Here is the target, a two-component system response regulator from Streptomyces: MVIRGTTERLTCPFRHAGKDPAAEVAKVNLLTAREKEVLLHLGTGAGNRELAGKLGIAERTVKAHIQRIVMKLDQSTRLEAAVLSVLAHNLLCADPECRPCNTPGAQHQRAGVALS

And here is our starting binder, a nanobody, numbered sequentially along its chain: QVQLVESGGGLVRTGGSLRLSCAASGSISDQSMWKWYRQAPGLQREWIATILNEENKAYASSVEGRFTGSRENEETVYLYLNNLEPEDTAVYYCEVKLFPTGAPYWGQGTQVTVSS

Here is the predicted structure of the unmutated complex.
Amino acid sequence: MVIRGTTERLTCPFRHAGKDPAAEVAKVNLLTAREKEVLLHLGTGAGNRELAGKLGIAERTVKAHIQRIVMKLDQSTRLEAAVLSVLAHNLLCADPECRPCNTPGAQHQRAGVALS
Amino acid sequence: QVQLVESGGGLVRTGGSLRLSCAASGSISDQSMWKWYRQAPGLQREWIATILNEENKAYASSVEGRFTGSRENEETVYLYLNNLEPEDTAVYYCEVKLFPTGAPYWGQGTQVTVSS
């Protein structure tokens, strides 16, 4: 970040670290259908007890799913996976009533650039 | 201890194809996650593919549709590089991680050079 009147050495933390959030989204394809369901709920900030209730499974099973998800996504923490869940929402959500997926002018295609 | 050896690199013209292989010294369980990275001179290492099995694979957008990974057996993974471009010039590395929390094993790399 450049501060007015001085040269700032701050750069985008993602670019500096060589990270591309879009590349991390591609890794969602490594997940099973059940893991994708767990990941979708992680993005809401739900705890293990809440997830277990929603999914009808034991908390220990939820923890096991989260551990595998975090590893498959090359993340270090549950928090990072939850952030990725939000970024990858369009790949995870199948709800036809979901506002982000149903916003008319925001249909996710390449029409404005590719005109294909 | 597992050692990984990449091979199959070489010099190829634009539009050409190569098959890279990554072979492990010893048996690695089917509870493993195999990844390919590449590093061009002066750039940070870039993730390009992850192979869990024949049904669960993920690719970086830069190689999607051109590169295909396949797991030959418990000890060997391939990366098929098609329609190569000069920008694909890099040292290609494989990595394997064991579930649930194994430390990664890395190979020493194989050079791919794509000429105009």
């Amino acid at each position: 970040m450049v501060i007015r009147g001085t040269t700032e050495r701050l750069t985008c933390p993602f670019r500096h670290a060589g990270k591309d959030p879009a590349a991390e989204v591609a890794k969602v394809n490594l997940l099973t259908a059940r893991e994708k369901e767990v990941l979708l709920h992680l993005g809401t900030g739900a705890g293990n007890r809440e997830l277990a209730g929603k999914l009808g499974i034991a908390e220990r099973t939820v923890k096991a799913h989260i551990q595998r998800i975090v590893m498959k996504l090359d993340q270090s923490t549950r928090l990072e996976a939850a952030v990725l869940s939000v970024l990858a929402h369009n790949l995870l959500c199948a709800d036809p009533e979901c506002r982000p997926c149903n916003t008319p002018g925001a249909q996710h295609q390449r029409a404005g650039v590719a005109l294909s | 201890q597992v050692q990984l050896v990449e091979s199959g690199g070489g010099l190829v013209r634009t539009g050409g194809s190569l098959r890279l292989s990554c072979a492990a010294s010893g048996s690695i369980s089917d509870q493993s996650m195999w990844k390919w990275y590449r590093q061009a001179p002066g750039l940070q290492r870039e993730w390009i593919a992850t192979i869990l099995n024949e049904e669960n694979k993920a690719y970086a957008s830069s190689v999607e549709g051109r590169f295909t990974g396949s797991r030959e057996n418990e000890e060997t993974v391939y990366l098929y590089l098609n329609n190569l471009e000069p920008e694909d010039t890099a040292v290609y590395y494989c990595e394997v991680k064991l579930f649930p929390t194994g430390a990664p094993y890395w190979g020493q790399g194989t050079q791919v050079t794509v000429s105009s």

The site is largely helical. On one side the target offers Ala23, Ala26, Lys27 and Leu30; on the other, Arg68, Met71 and Lys72, with Asp74 in a loop. The binder's framework Trp47 and CDR2 cover the first side, CDR1 and CDR3 face the second, and its Lys35 and Lys97 both form salt bridges to Asp74. Every structure and effect on binding here is a model's computed estimate, not a measurement. We compare each mutant with the baseline, the best design so far.

We begin with Y59G and P100V. Tyr59 in CDR2 grazes the target's Ala26, and Pro100 in CDR3 grazes its Gln67 and Met71. Scoring the pair suggests much poorer binding. No reliable pose emerges. Both mutations free up the backbone, which may unsettle the loops.

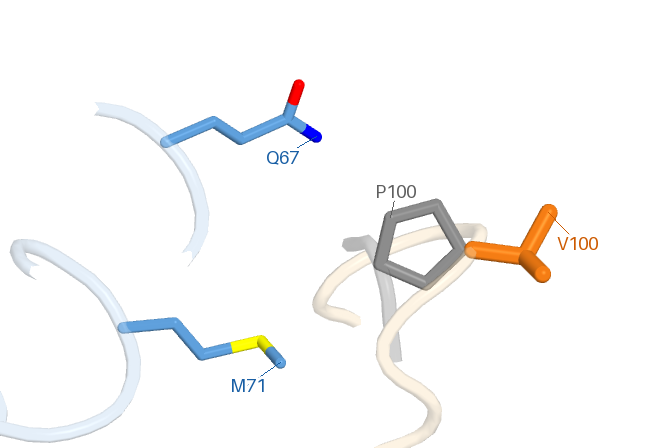
P100V beside Gln67 and Met71, with the old side chain gray, the new one orange and the target's residues blue. Throughout, dashed lines are the polar contacts of just the one model drawn; the text counts only contacts that most of the models share.

Next, P100L comes with A58E, in CDR2, where Ala58 rests on the target's Leu30. The predicted verdict: a large loss. The model cannot place the binder with confidence. A charge against leucine could be costly, though we cannot separate the two mutations.

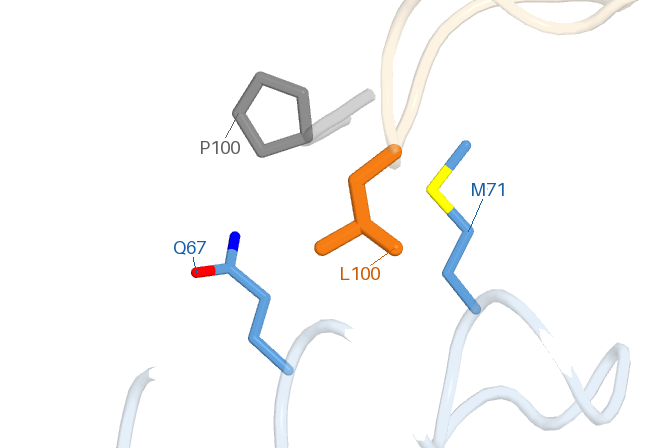
P100L near Gln67 and Met71, laid onto the earlier design's pose.

Now take T50K and Y59N in CDR2. Thr50 lies against the target's Leu30, while Tyr59 skims Ala26. The pair seems to diminish predicted affinity sharply. The pose is again uncertain, perhaps because a long, charged lysine fits badly against Leu30.

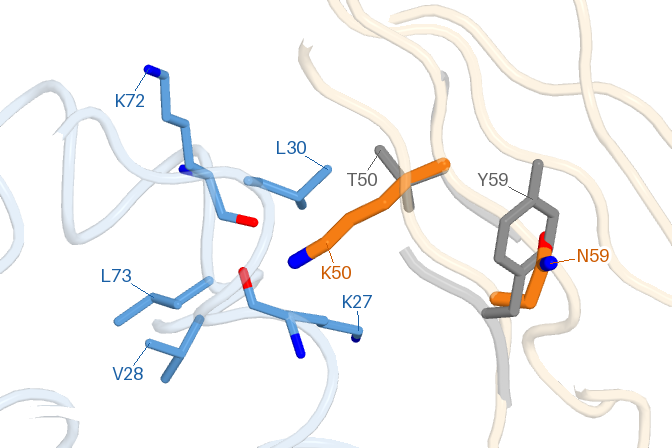
T50K and Y59N laid onto the earlier design's pose, with Lys27, Leu30 and Lys72.

K35R alters the CDR1 partner of the target's Asp74, and L52N replaces a CDR2 leucine touching Leu30 and Lys72. The prediction suggests far poorer binding. There is no dependable pose to inspect. Arginine keeps the charge, so lost hydrophobic packing at 52 is a plausible cause, but it is not isolated.

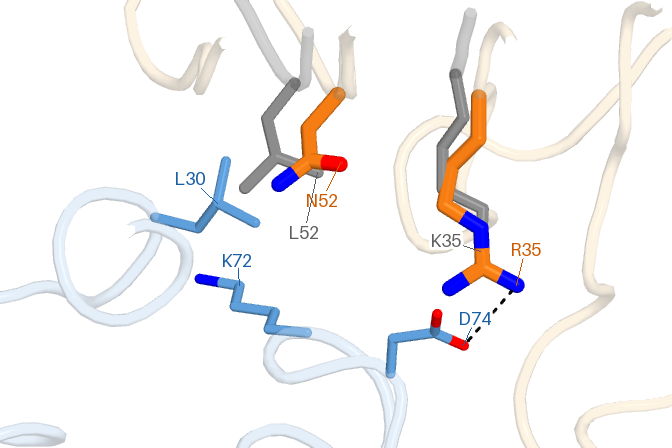
K35R and L52N with Leu30, Lys72 and Asp74.

L52I changes that same leucine, against Leu30 and Lys72, on its own. The computed verdict: a gain. Isoleucine keeps both partners, so the contacts don't explain it; its earlier branching may simply fit better. Ile52 enters the baseline.

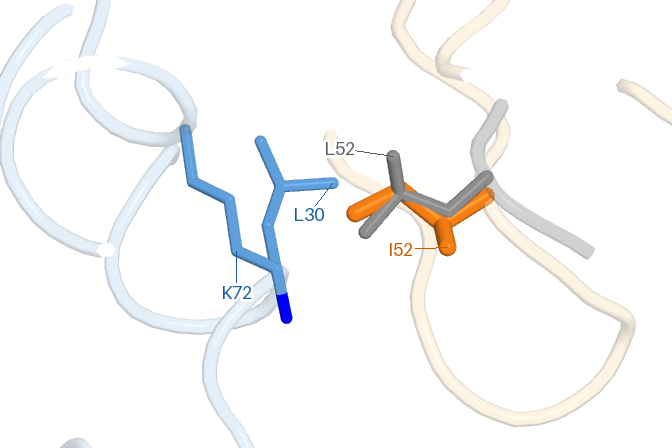
L52I with Leu30 and Lys72.

K57R changes a CDR2 lysine that only brushes the target's Asn29 and Leu30. It seems to leave predicted affinity intact. Arginine stays just as peripheral, and although the binder's Asn56 gains a hydrogen bond to the target's Leu31 backbone, that brings no clear benefit. We keep lysine.

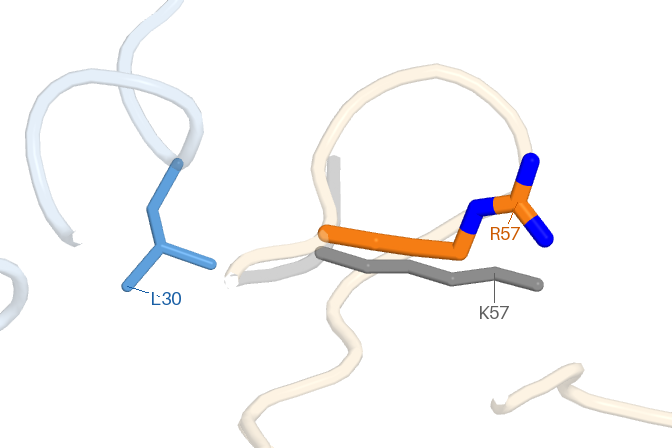
K57R near Leu30.

In CDR3, G102P replaces a glycine at the fringe of the target's Met71. Scoring it suggests essentially unchanged binding. Proline makes the same faint contact, so the loop apparently tolerates stiffening here. Glycine stays.

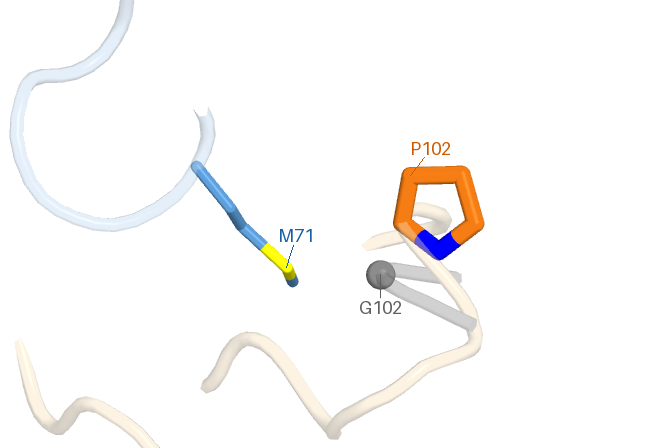
G102P near Met71.

Now Q31D and F99L. Gln31 in CDR1 hardly reaches the target's Arg68, while Phe99 in CDR3 sits against Arg68, Met71 and Lys72. The predicted verdict: a gain. Asp31 forms a salt bridge with Arg68, Leu99 keeps all three partners, and the binder's Pro100 and Thr101 settle against Gln67. Charge pairing and a snugger fit may both contribute, and we carry both mutations forward.

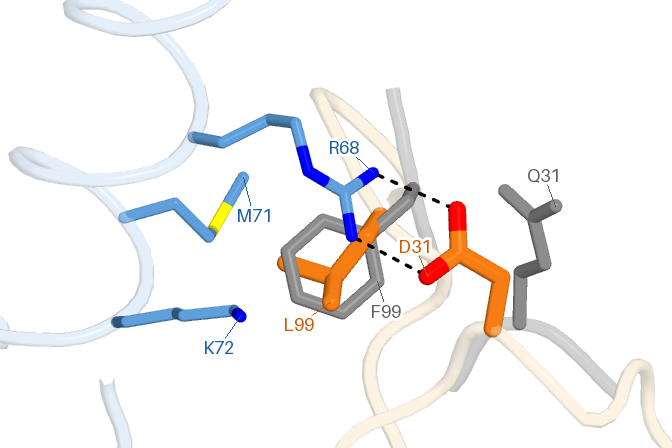
F99L and Q31D with Arg68, Met71 and Lys72.

A58V enlarges the alanine resting on the target's Leu30. It seems to diminish predicted affinity greatly. Valine touches Lys27 as well as Leu30, but over in CDR3, Thr101 leaves Gln67. Extra bulk in a tight spot probably shifts the whole binder.

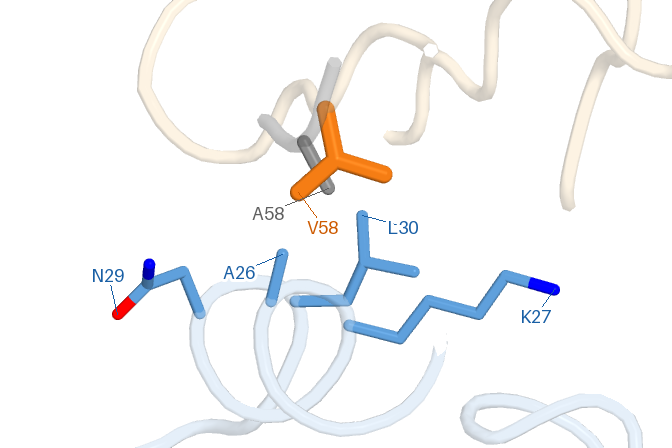
A58V with Ala26, Lys27, Asn29 and Leu30.

D31Y and L99V change the aspartate paired with the target's Arg68 and the leucine against Arg68, Met71 and Lys72. The model suggests much poorer binding. Neither new residue holds a steady contact. The Gln67 packing goes too, as does a hydrogen bond from the binder's Asn56 to the Asn29 backbone. Tyrosine lacks the charge, and valine may lack the reach.

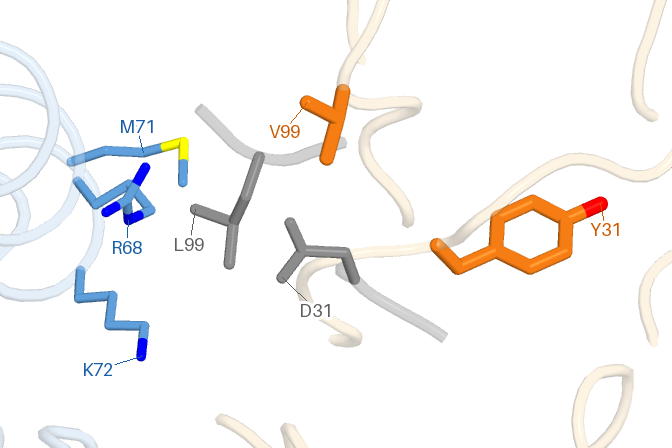
L99V and D31Y with Arg68, Met71 and Lys72.

D31I changes only the binder's partner for Arg68. The computed verdict: a large loss. Isoleucine finds no lasting contact, Leu99 slips off Arg68 and Lys72, and the Asn56 hydrogen bond disappears, though Trp47 gains the target's Ala23. The salt bridge probably helps anchor this whole side.

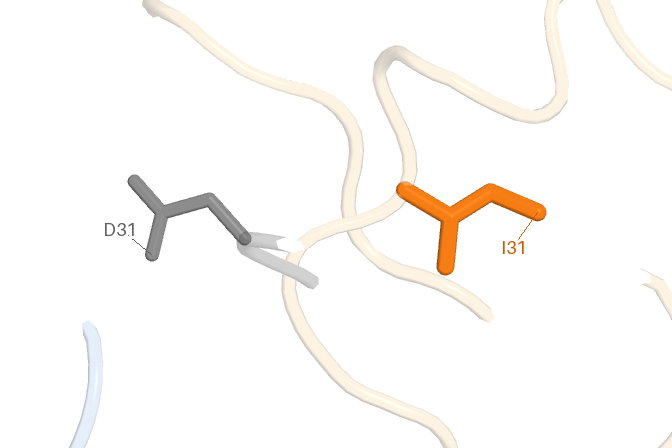
D31I, with the old binder laid onto the new pose and no target residue close enough to draw.

K35R returns, now with P100F; Lys35 pairs with the target's Asp74, and Pro100 leans on Gln67. Together they seem to diminish predicted affinity. Arg35 keeps the bridge and Trp47 gains Ala23, but Phe100 lies on Arg68 instead, and Thr101 loses Gln67. Either larger side chain could be displacing the loop.

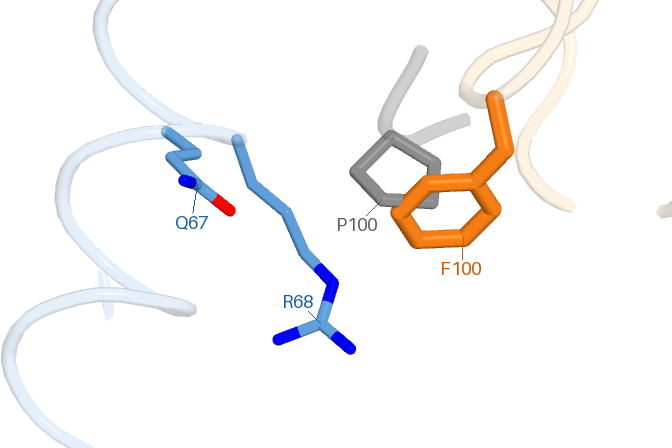
P100F with Gln67 and Arg68.

L99G removes the side chain lying against the target's Arg68, Met71 and Lys72. Scoring it suggests far poorer binding. Glycine merely grazes Met71; Pro100 now meets that methionine, while Thr101 loses Gln67. The leucine's nonpolar bulk is evidently hard to replace.

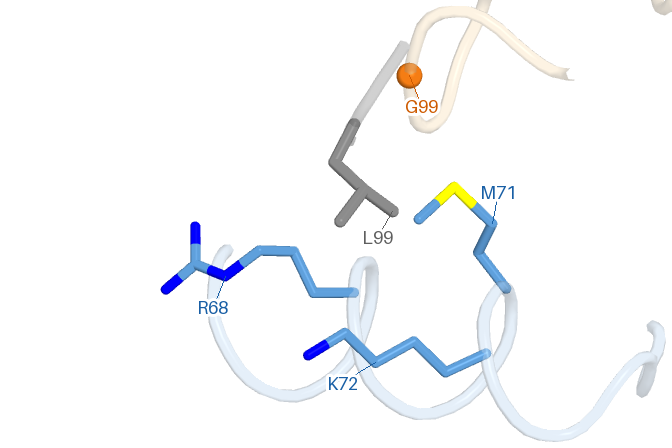
L99G with Arg68, Met71 and Lys72.

In CDR1, D31N neutralizes the partner of the target's Arg68, and M33F replaces a methionine on Met71 and Lys72. The predicted verdict: a large loss. Phe33 keeps both partners, but Asn31 holds none, Leu99 leaves Lys72, and the Gln67 contacts vanish. That fits a need for negative charge at 31, although the ring may share the blame.

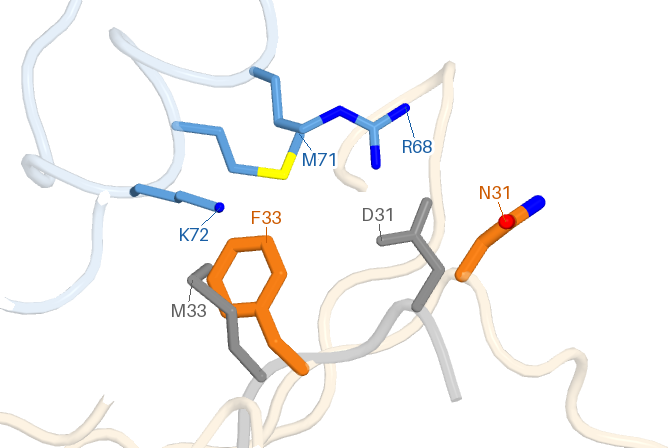
M33F and D31N with Arg68, Met71 and Lys72.

M33E and A58I change that methionine, on Met71 and Lys72, and the alanine on Leu30. They seem to diminish predicted affinity severely. No trustworthy pose results. Isoleucine may crowd position 58 as valine appeared to, and glutamate may disrupt nonpolar packing despite the nearby lysine.

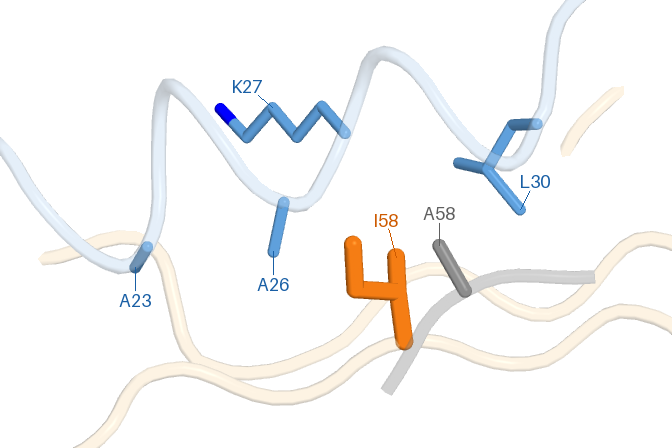
A58I with Ala23, Ala26, Lys27 and Leu30.

T50S and P100S trim the threonine on the target's Leu30 and replace the proline on Gln67. The prediction suggests better binding. Ser50 still touches Leu30, while Ser100 has no steady partner and Thr101 releases Gln67. The binder's Met33 trades Met71 for Leu30, Lys35 nestles against Asp74, and Trp47 gains Ala23. Smaller side chains may let the binder seat better, and the Gln67 contacts look dispensable. Both serines join the baseline.

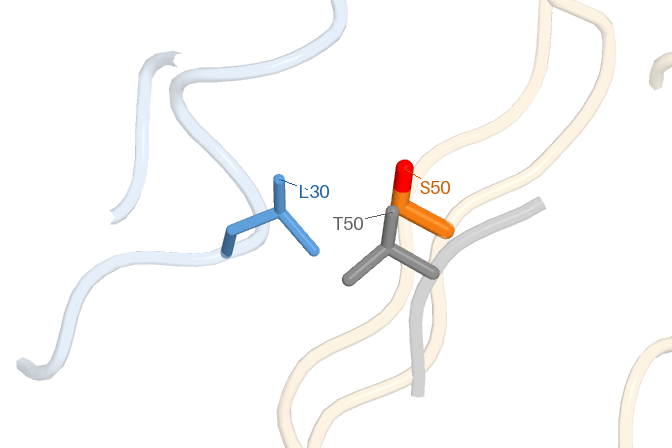
T50S beside Leu30.

In CDR2, S50G removes that serine's side chain from Leu30, and I51L changes a residue that only skims the same target leucine. The computed verdict: a large loss. The binder's placement becomes uncertain. Glycine may leave a gap, or Leu51 may disturb the loop's support.

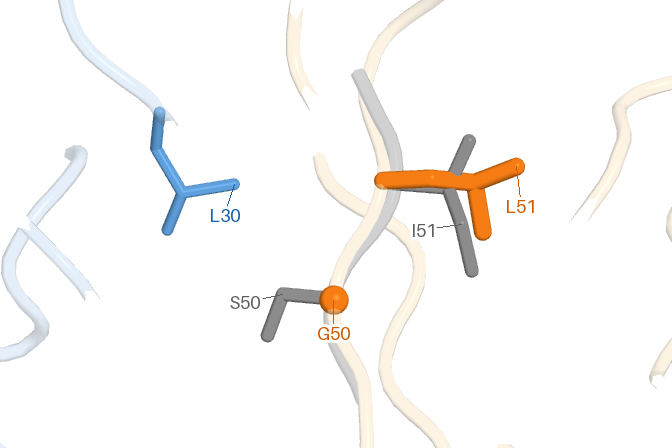
S50G and I51L near Leu30, laid onto the earlier design's pose.

G102L adds a side chain where glycine only brushes the target's Met71. It seems to diminish predicted affinity. Leucine does rest against Met71, so the contacts don't explain the loss; perhaps the loop strains to accommodate it.

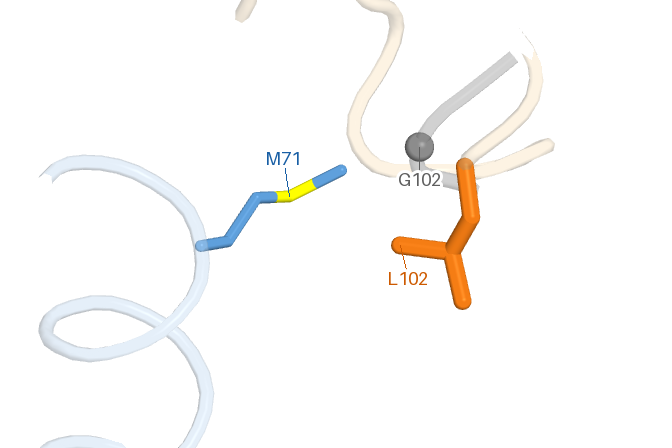
G102L beside Met71.

Our best design, then, carries Q31D, T50S, L52I, F99L and P100S. It is predicted to bind far better than the start, with a confidently modelled interface: QVQLVESGGGLVRTGGSLRLSCAASGSISDDSMWKWYRQAPGLQREWIASIINEENKAYASSVEGRFTGSRENEETVYLYLNNLEPEDTAVYYCEVKLLSTGAPYWGQGTQVTVSS

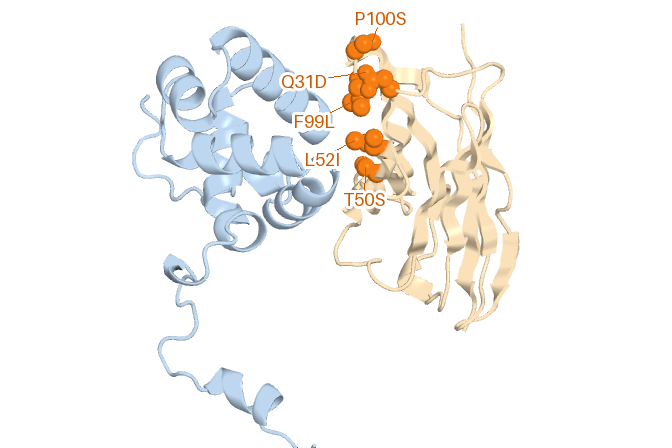
The final complex, with the target pale blue, the binder pale orange and side chains that differ from the start as orange spheres.

So what does this target want? The predictions favor close, modestly sized packing around its Leu30, from the binder's Met33, Ser50, Ile52, Asn56 and Ala58. Isoleucine is preferred to leucine at 52, and position 58 should stay small. Asn56 also bonds to the target's Leu31 backbone, while Trp47 covers Ala23 and Lys27. Against the target's Met71 and Lys72, the predictions favor a substantial hydrophobic side chain at 99, such as leucine.

They also favor matched charges: Asp31 for the target's Arg68, and Lys35 and Lys97 for its Asp74, with Lys97 also bonding to the Met71 backbone. They argue against losing the charge at 31, stripping 99 to glycine, enlarging 58 or placing leucine at 102. Lysine or glycine at 50 and bulky hydrophobic residues at 100 also look unfavorable, though we see them only alongside other mutations. An added contact is not, by itself, a predicted gain.